# Designing a minibinder against a Kribbella YbaB/EbfC protein

The target was a YbaB/EbfC family DNA-binding protein from Kribbella.

Target sequence: MEPSELRLGQELAALGLHNELERSLSAINAVQAELDALTATVVSPDRLIKVTIGAHGDIRELEFDPDVFRAQDPQGLATAILATLSEASTAMAGKIAARYDDLKERLS

Starting minibinder sequence: SEEEEEEFRRLLKEALKLIASIGQSNPEMGEVIEEFFERILRRLEKALKKLGIKNPEDFVKPLRKVKREIKEEEEEE

Modelled complex:
Amino acid sequence: MEPSELRLGQELAALGLHNELERSLSAINAVQAELDALTATVVSPDRLIKVTIGAHGDIRELEFDPDVFRAQDPQGLATAILATLSEASTAMAGKIAARYDDLKERLS
Amino acid sequence: SEEEEEEFRRLLKEALKLIASIGQSNPEMGEVIEEFFERILRRLEKALKKLGIKNPEDFVKPLRKVKREIKEEEEEE
Repeated sequence: MEPSELRLGQELAALGLHNELERSLSAINAVQAELDALTATVVSPDRLIKVTIGAHGDIRELEFDPDVFRAQDPQGLATAILATLSEASTAMAGKIAARYDDLKERLS
Repeated sequence: SEEEEEEFRRLLKEALKLIASIGQSNPEMGEVIEEFFERILRRLEKALKKLGIKNPEDFVKPLRKVKREIKEEEEEE
């Protein structure tokens, strides 16, 4: 066993590089799995429209109270749906940002 | 020692794949992860200098090369 190879192994162990890298990869994979399962659900102000989206911009649920079809004409309904989707996207961005901040602190 | 280097190199390759994957969907998170691994590589460089090994950057070259190759493959689609 060469002295320089022994000293490198000792320096890597003393710095904890293998363990730190393994833990960091595990944390990154865990956050990625959380994002894949993450949802944001928003209800319109009149509570007639409910939207759920995923972290990748995918719409997972769109639910209407039957009264929505009496409360609005088609253009008004389209506008309300788009507004509710916009609020869901904002809520999702906040959830993603929170996971980003948590990962940043764990990697620091 | 050879086993420790191969395992560390394998983990670095996995880190590069995660940076590319996450960077496509969340560029800010990709940058945070990349900065973290740059700190790991700088600590490795420091250890190599302490041991008197010449050209410590040769240990980071494979990381740069793999990152460029992954980016080029994605652009060829």

Every structure here was predicted, and every outcome was computed from those predictions rather than measured.

## 1. E14G/R39P

In the starting binder, Glu14 of helix 1 grazed target Leu25, and Arg39 of helix 2 formed a hydrogen bond to the backbone of target Leu107. With glycine and proline in their places, the variant ranked lower than the starting design and was dropped. It could not be placed reliably on the target. Both replacements tend to destabilize helices, and proline cannot donate arginine's hydrogen bond, so either mutation may have contributed.

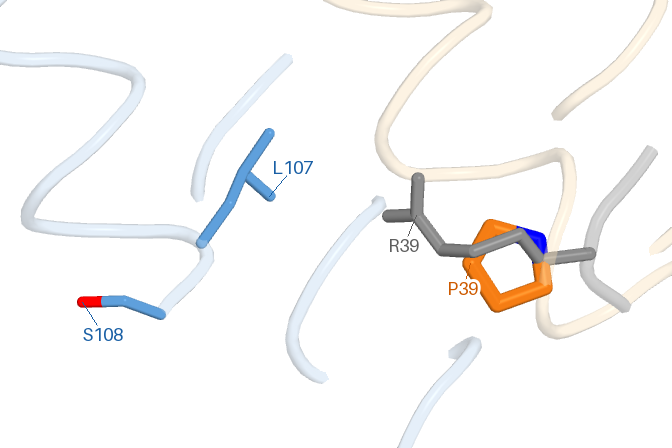
R39P beside target Leu107 and Ser108, with the old side chain in gray, the new one in orange and target residues in blue. Only one of the repeated predictions is pictured each time, with dashes for its possible hydrogen bonds; the text counts only contacts that most of the models share.

## 2. L11I/F36I

Isoleucine replaced both binder Leu11, which lay against target His18, Leu21, Glu22 and Leu25, and binder Phe36, which met target Ser24 and Leu107. Predicted affinity decreased, and the starting design was retained. No dependable binding geometry emerged. Isoleucine preserves hydrophobicity but branches close to the backbone, so shape may have mattered at either site.

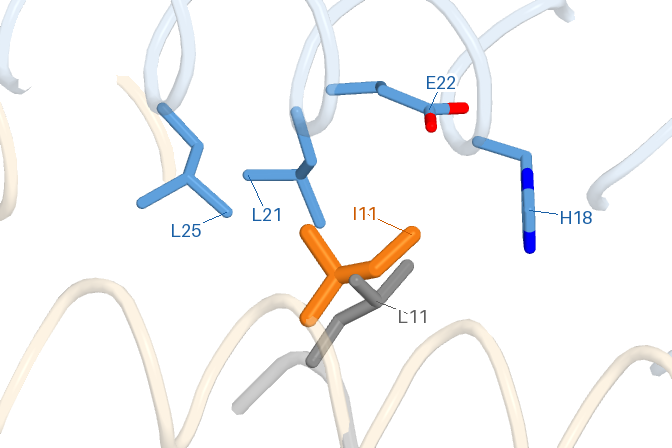
L11I among target His18, Leu21, Glu22 and Leu25.

## 3. F8H

Binder Phe8, on helix 1, rested against target Leu17, His18 and Leu21. The histidine variant ranked about level with the starting design and was not adopted. Its position on the target was uncertain, so contacts could not explain why a smaller, more polar ring made so little difference.

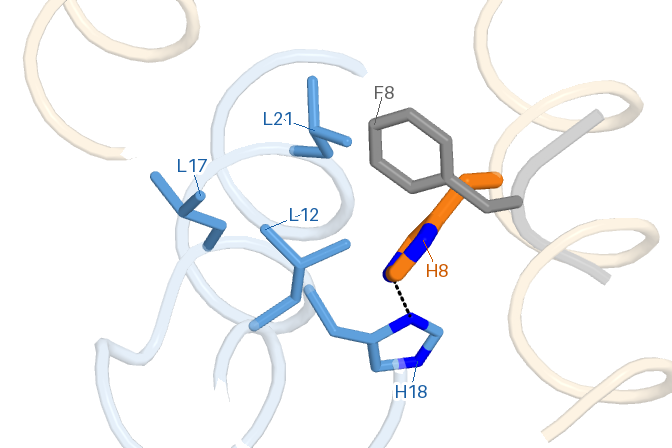
F8H near target Leu12, Leu17, His18 and Leu21.

## 4. F36Y

This mutation added a hydroxyl to binder Phe36, the helix 2 ring touching target Ser24 and Leu107. The variant outperformed the starting design in silico and became the best design so far. Tyr36 kept those contacts and formed hydrogen bonds to target Glu20 and Ser24, while binder Phe37 gained contact with target Ile28. Tyrosine probably suited this mixed surface by offering a ring to the leucine and a hydroxyl to the polar side chains.

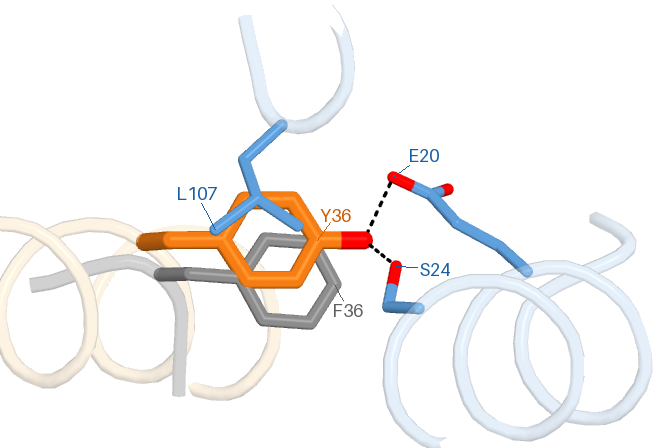
F36Y with target Glu20, Ser24 and Leu107.

## 5. E4D/R43K

Both mutations conserved charge. Binder Glu4 had brushed target Gly9 and His18, while binder Arg43 had formed a salt bridge with target Glu20, touched Leu17 and donated a hydrogen bond to the Leu15 backbone. The variant was predicted to bind more weakly than the F36Y design and was set aside. Its modelled complex was too uncertain to interpret, although charge alone was apparently insufficient at one or both positions.

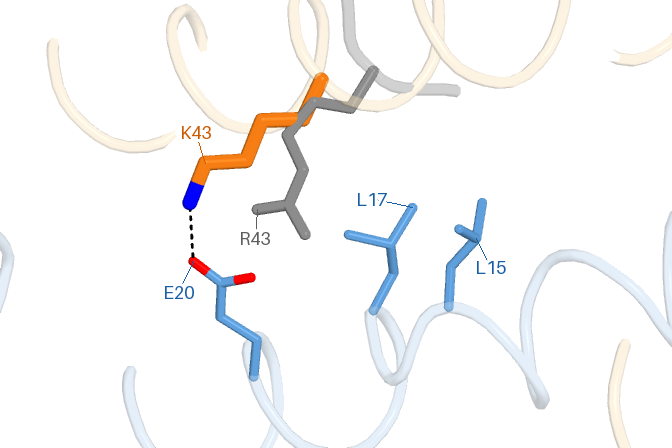
R43K near target Leu15, Leu17 and Glu20.

## 6. L18I

Binder Leu18, on helix 1 against target Ile28, was changed to its isomer isoleucine. The variant ranked far lower than the F36Y design, which remained the best design so far. With no trustworthy placement, there were no contacts to explain the drop. Moving the side-chain branch may have disturbed the fit in this particular sequence.

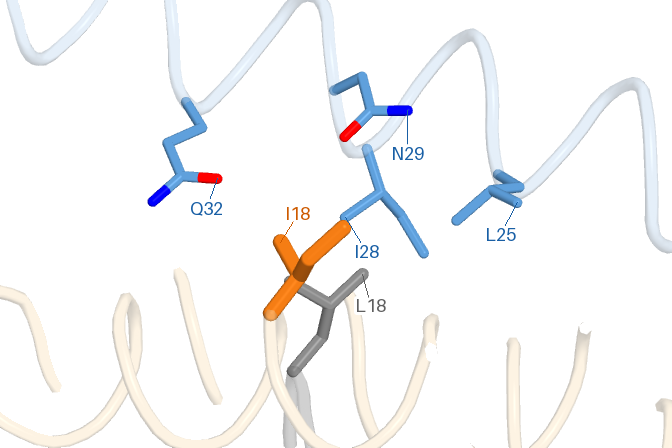
L18I facing target Leu25, Ile28, Asn29 and Gln32.

## 7. L18I/I40Y

The same change to binder Leu18, beside target Ile28, was paired with tyrosine in place of binder Ile40, which only skimmed target Leu17 and Leu21 from helix 2. Predicted affinity increased greatly over the F36Y design, and both mutations were carried forward.

Tyr40 lay against target Leu17, Glu20 and Leu21 and formed a hydrogen bond to the Leu17 backbone, while binder Ile18 touched target Ile28 and Gln32. Binder Glu14 and Ile19 gained contacts with target Leu25 and Ile28, respectively, and binder Ser1 made a backbone hydrogen bond with target Leu6, though some contacts elsewhere disappeared. Since L18I alone had ranked far lower, I40Y accounted for the reversal, plausibly by anchoring helix 2 where isoleucine had scarcely reached. Whether Ile18 helped alongside Tyr40 was not tested.

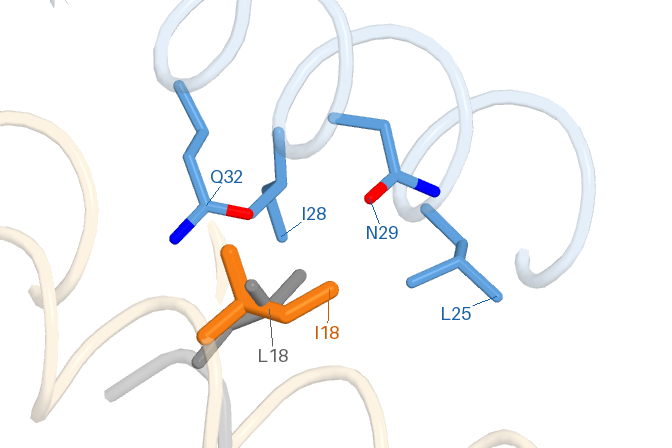
L18I in the paired variant, with target Leu25, Ile28, Asn29 and Gln32.

## 8. S21Y/F37L

Binder Ser21, in marginal contact with target Gln32, became tyrosine, and binder Phe37, which covered target Leu21, Ser24 and Ile28, became leucine. The variant was expected to be a much weaker binder than the best design so far and was discarded. Tyr21 settled against target Gln32, but Leu37 had no consistent target partner, and binder Glu7 came near the similarly charged target Glu22. Losing the ring's reach was a plausible cause, although the mutations were not tested separately.

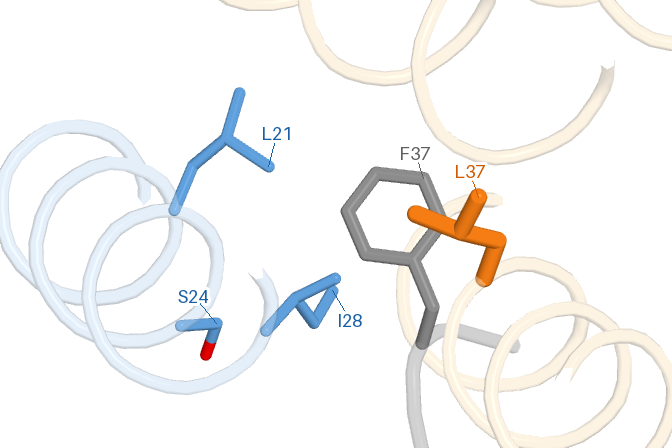
F37L opposite target Leu21, Ser24 and Ile28.

## 9. A15W

Tryptophan replaced binder Ala15, a helix 1 residue in light contact with target Leu25 and Ile28. The variant substantially underperformed the best design so far in silico, and alanine stayed. Trp15 spread across target Leu21, Ser24, Leu25 and Ile28, yet binder Ile19 lost target Ile28, and hydrogen bonds from binder Ser1 and Ser25 to target Leu6 and His56 disappeared. Despite some gains elsewhere, the bulky indole may have made room for itself by displacing other parts of helix 1.

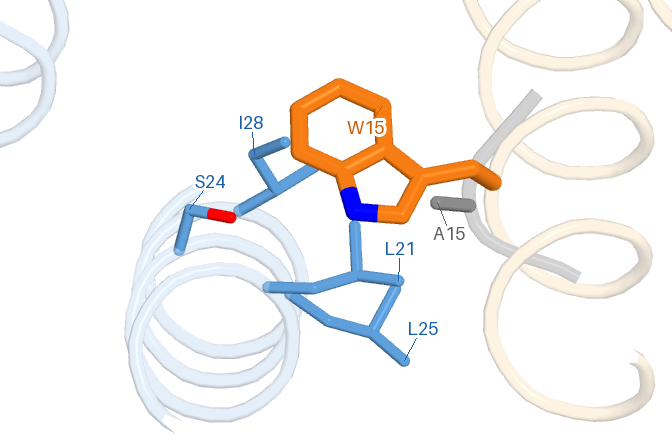
A15W against target Leu21, Ser24, Leu25 and Ile28.

## 10. I33L/F37P

Both mutations lay in helix 2, where binder Ile33 contacted target Ile28, Val31 and Leu103, and binder Phe37 contacted target Leu21, Ser24 and Ile28. Predicted affinity decreased sharply, and neither was kept. Leu33 retained only target Leu103, Pro37 made no lasting target contact, and binder Arg39 lost its hydrogen bond to target Leu107. Proline may have distorted the helix as well as removing the aromatic surface, but Leu33 could have shared responsibility.

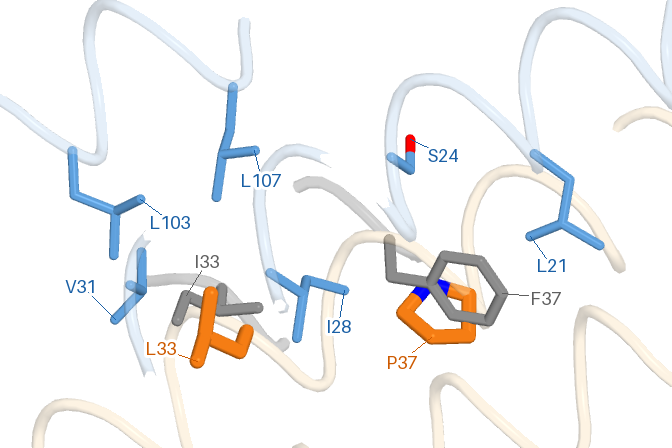
I33L/F37P with target Leu21, Ser24, Ile28, Val31, Leu103 and Leu107.

## 11. I19E/R43L

Glutamate replaced binder Ile19, which touched target Ile28, and leucine replaced binder Arg43, the salt-bridge partner of target Glu20. The variant ranked far below the best design so far and was dropped. Its binding arrangement could not be predicted with confidence. Placing a charge beside a hydrophobic residue and removing a carboxylate's polar partner could each have been costly.

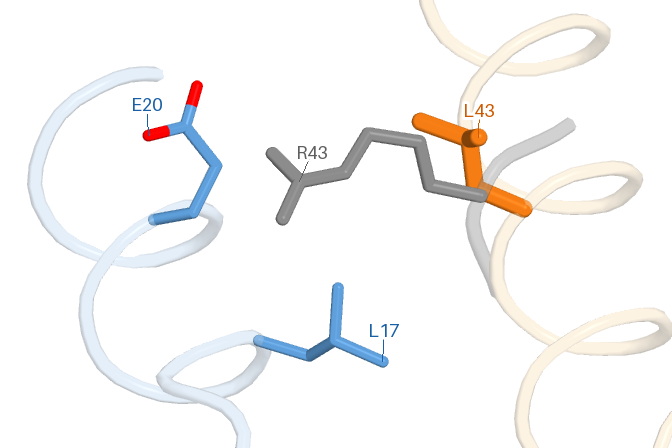
R43L beside target Leu17 and Glu20.

## 12. E14Q/Y40V

Binder Glu14, lying against target Leu25, became glutamine. Binder Tyr40, with its hydrogen bond to the target backbone and its contacts with Leu17, Glu20 and Leu21, became valine. The variant was predicted to bind more weakly than the best design so far and was not retained. Gln14 still touched target Leu25, whereas Val40 met target Glu20 and Ser24 and lacked the hydrogen bond. This pointed to the shorter side chain at position 40 as the likelier cause.

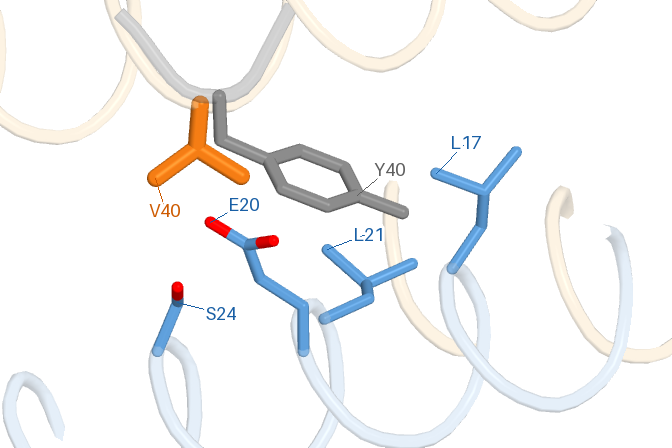
Y40V near target Leu17, Glu20, Leu21 and Ser24.

## 13. Y36Q

At this stage binder Tyr36 formed a hydrogen bond to target Ser24 and leaned on both Ser24 and Leu107. With glutamine there, predicted affinity decreased greatly, so tyrosine stayed. Gln36 touched only target Leu107, and binder Glu28, Val32 and Phe37 lost their respective contacts with target Tyr100, Leu103 and Ile28. A flexible amide apparently could not replace a rigid ring that positioned a hydroxyl and helped seat helix 2.

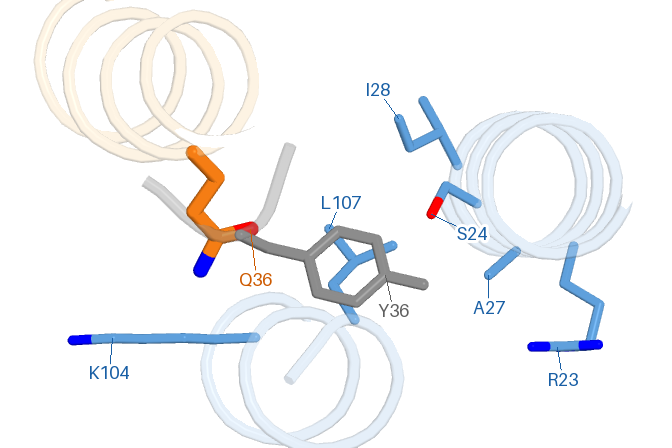
Y36Q amid target Arg23, Ser24, Ala27, Ile28, Lys104 and Leu107.

## 14. E5L/L12K

On helix 1, binder Glu5, touching target Leu8, became leucine, and binder Leu12, touching target Leu21, became lysine. The variant underperformed the best design so far by a wide margin in silico and was discarded. Leu5 contacted target Glu5 and Leu8, but Lys12 hardly reached target Leu21, and binder Ser1 lost its backbone hydrogen bond. Lysine was probably a poor partner for the nonpolar Leu21, though its effect was not isolated.

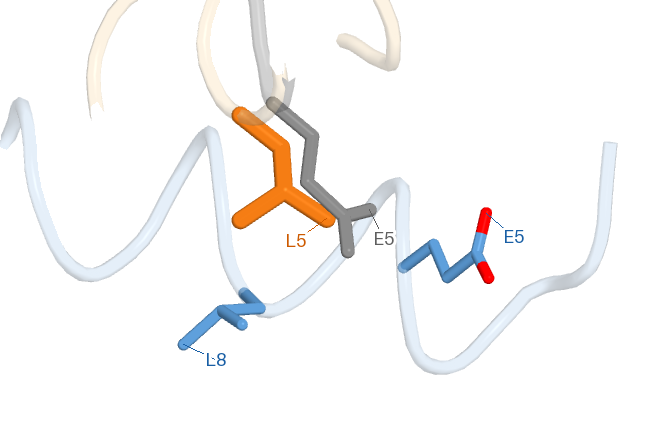
Binder mutation E5L beside target Glu5 and Leu8.

## 15. M29I/I33V

Both mutations shortened hydrophobic side chains early in helix 2. Binder Met29 had touched target Leu35, Arg99, Tyr100 and Leu103, and binder Ile33 had touched target Ile28, Val31 and Leu103. The variant was predicted to bind more tightly and became the best design so far.

Ile29 met target Ile96, Tyr100 and Leu103, while Val33 kept target Ile28 and Val31. Nearby, binder Ser21 gained a hydrogen bond to target Gln32, and binder Asn26 reached target Leu35. The compact side chains may have let this end of the binder settle closer, although neither mutation could be credited alone.

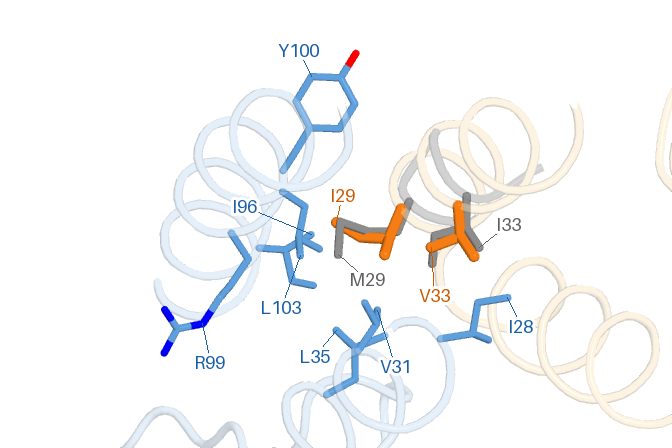
M29I/I33V with target Ile28, Val31, Leu35, Ile96, Arg99, Tyr100 and Leu103.

## 16. N26S

Binder Asn26, in the loop between the helices, touched target Leu35 and formed a hydrogen bond to the backbone of target Ala55. The serine variant ranked lower than the best design so far, and asparagine was retained. Ser26 made only glancing contact with target Ile96. Although serine can also form hydrogen bonds, it was probably too short to reach asparagine's partners.

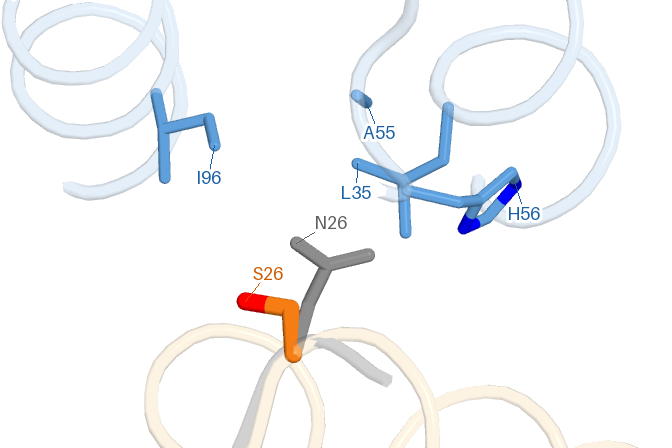
N26S near target Leu35, Ala55, His56 and Ile96.

## 17. E7Q/Y40K

Glutamine replaced binder Glu7, beside target His18, and lysine replaced binder Tyr40, which spanned target Leu17, Glu20 and Leu21. The variant was expected to be a weaker binder and was set aside. Lys40 merely brushed target Ser24 and formed no salt bridge with Glu20, while binder Phe8 and Leu11 lost some target contacts. As with valine, the result suggested that tyrosine's ring and hydrogen bond mattered, but a second mutation again complicated the reading.

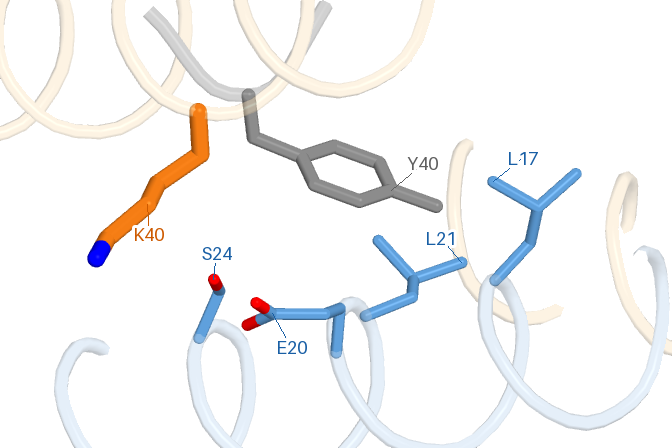
Y40K with target Leu17, Glu20, Leu21 and Ser24.

## 18. E4S/R43H

Binder Glu4, on the fringe of target Gly9, Gln10 and His18, became serine, and binder Arg43, paired with target Glu20, became histidine. Predicted affinity was essentially unchanged, and the mutations were not adopted. Ser4 grazed target Gly9, and His43 made a hydrogen bond to target Glu20 in place of the salt bridge. That bond, with new contacts from binder Ile22, Ala47 and Leu51 to target leucines, may have compensated.

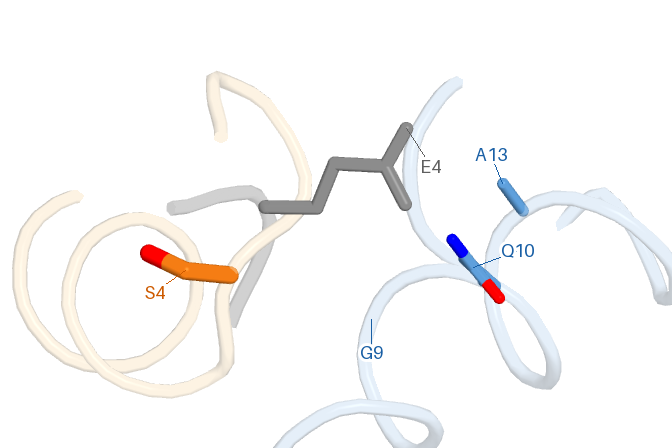
E4S near target Gly9, Gln10 and Ala13.

## The final design and the target's preferences

The best design overall was variant 15, which carried L18I/M29I/I33V/F36Y/I40Y. It ranked far higher than the starting design, and its interface was predicted with confidence.

Final sequence: SEEEEEEFRRLLKEALKIIASIGQSNPEIGEVVEEYFERYLRRLEKALKKLGIKNPEDFVKPLRKVKREIKEEEEEE

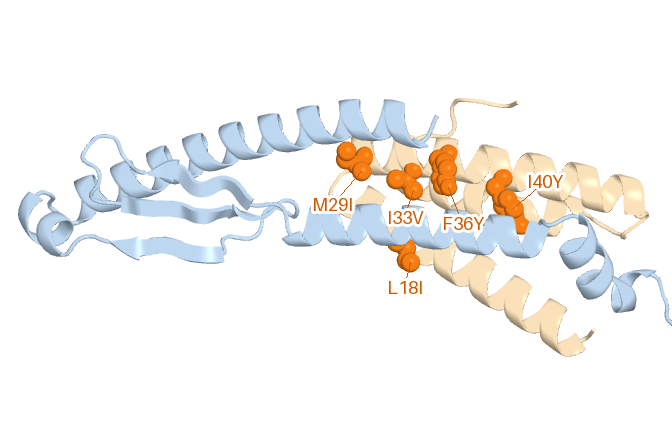
The final complex, with the target in pale blue, the binder in pale orange and side chains that differ from the start as orange spheres.

The predictions favored an aromatic cluster on binder helix 2. Tyr36 and Tyr40 combined nonpolar contact with hydrogen bonds to target Ser24 and the Leu17 backbone, respectively, and had the most direct support. Binder Phe37 covered target Leu21 and Ile28, though it was only mutated alongside other positions. Around this cluster, the models favored compact hydrophobic residues at binder positions 29 and 33 as a pair, asparagine over serine at 26, and apparently arginine or histidine at 43, facing target Glu20. On helix 1, binder Phe8, Leu11, Leu12, Ile18, Ile19 and Ile22 supplied a nonpolar face for target Leu21, Leu25, Ile28 and Val31.

The predictions disfavored tryptophan at binder position 15, along with variants that removed rings from the cluster, put proline in helix 2 or introduced charge at 12 or 19. They also favored judging mutations in context, since L18I ranked far lower alone yet belonged to the best design once Tyr40 was present.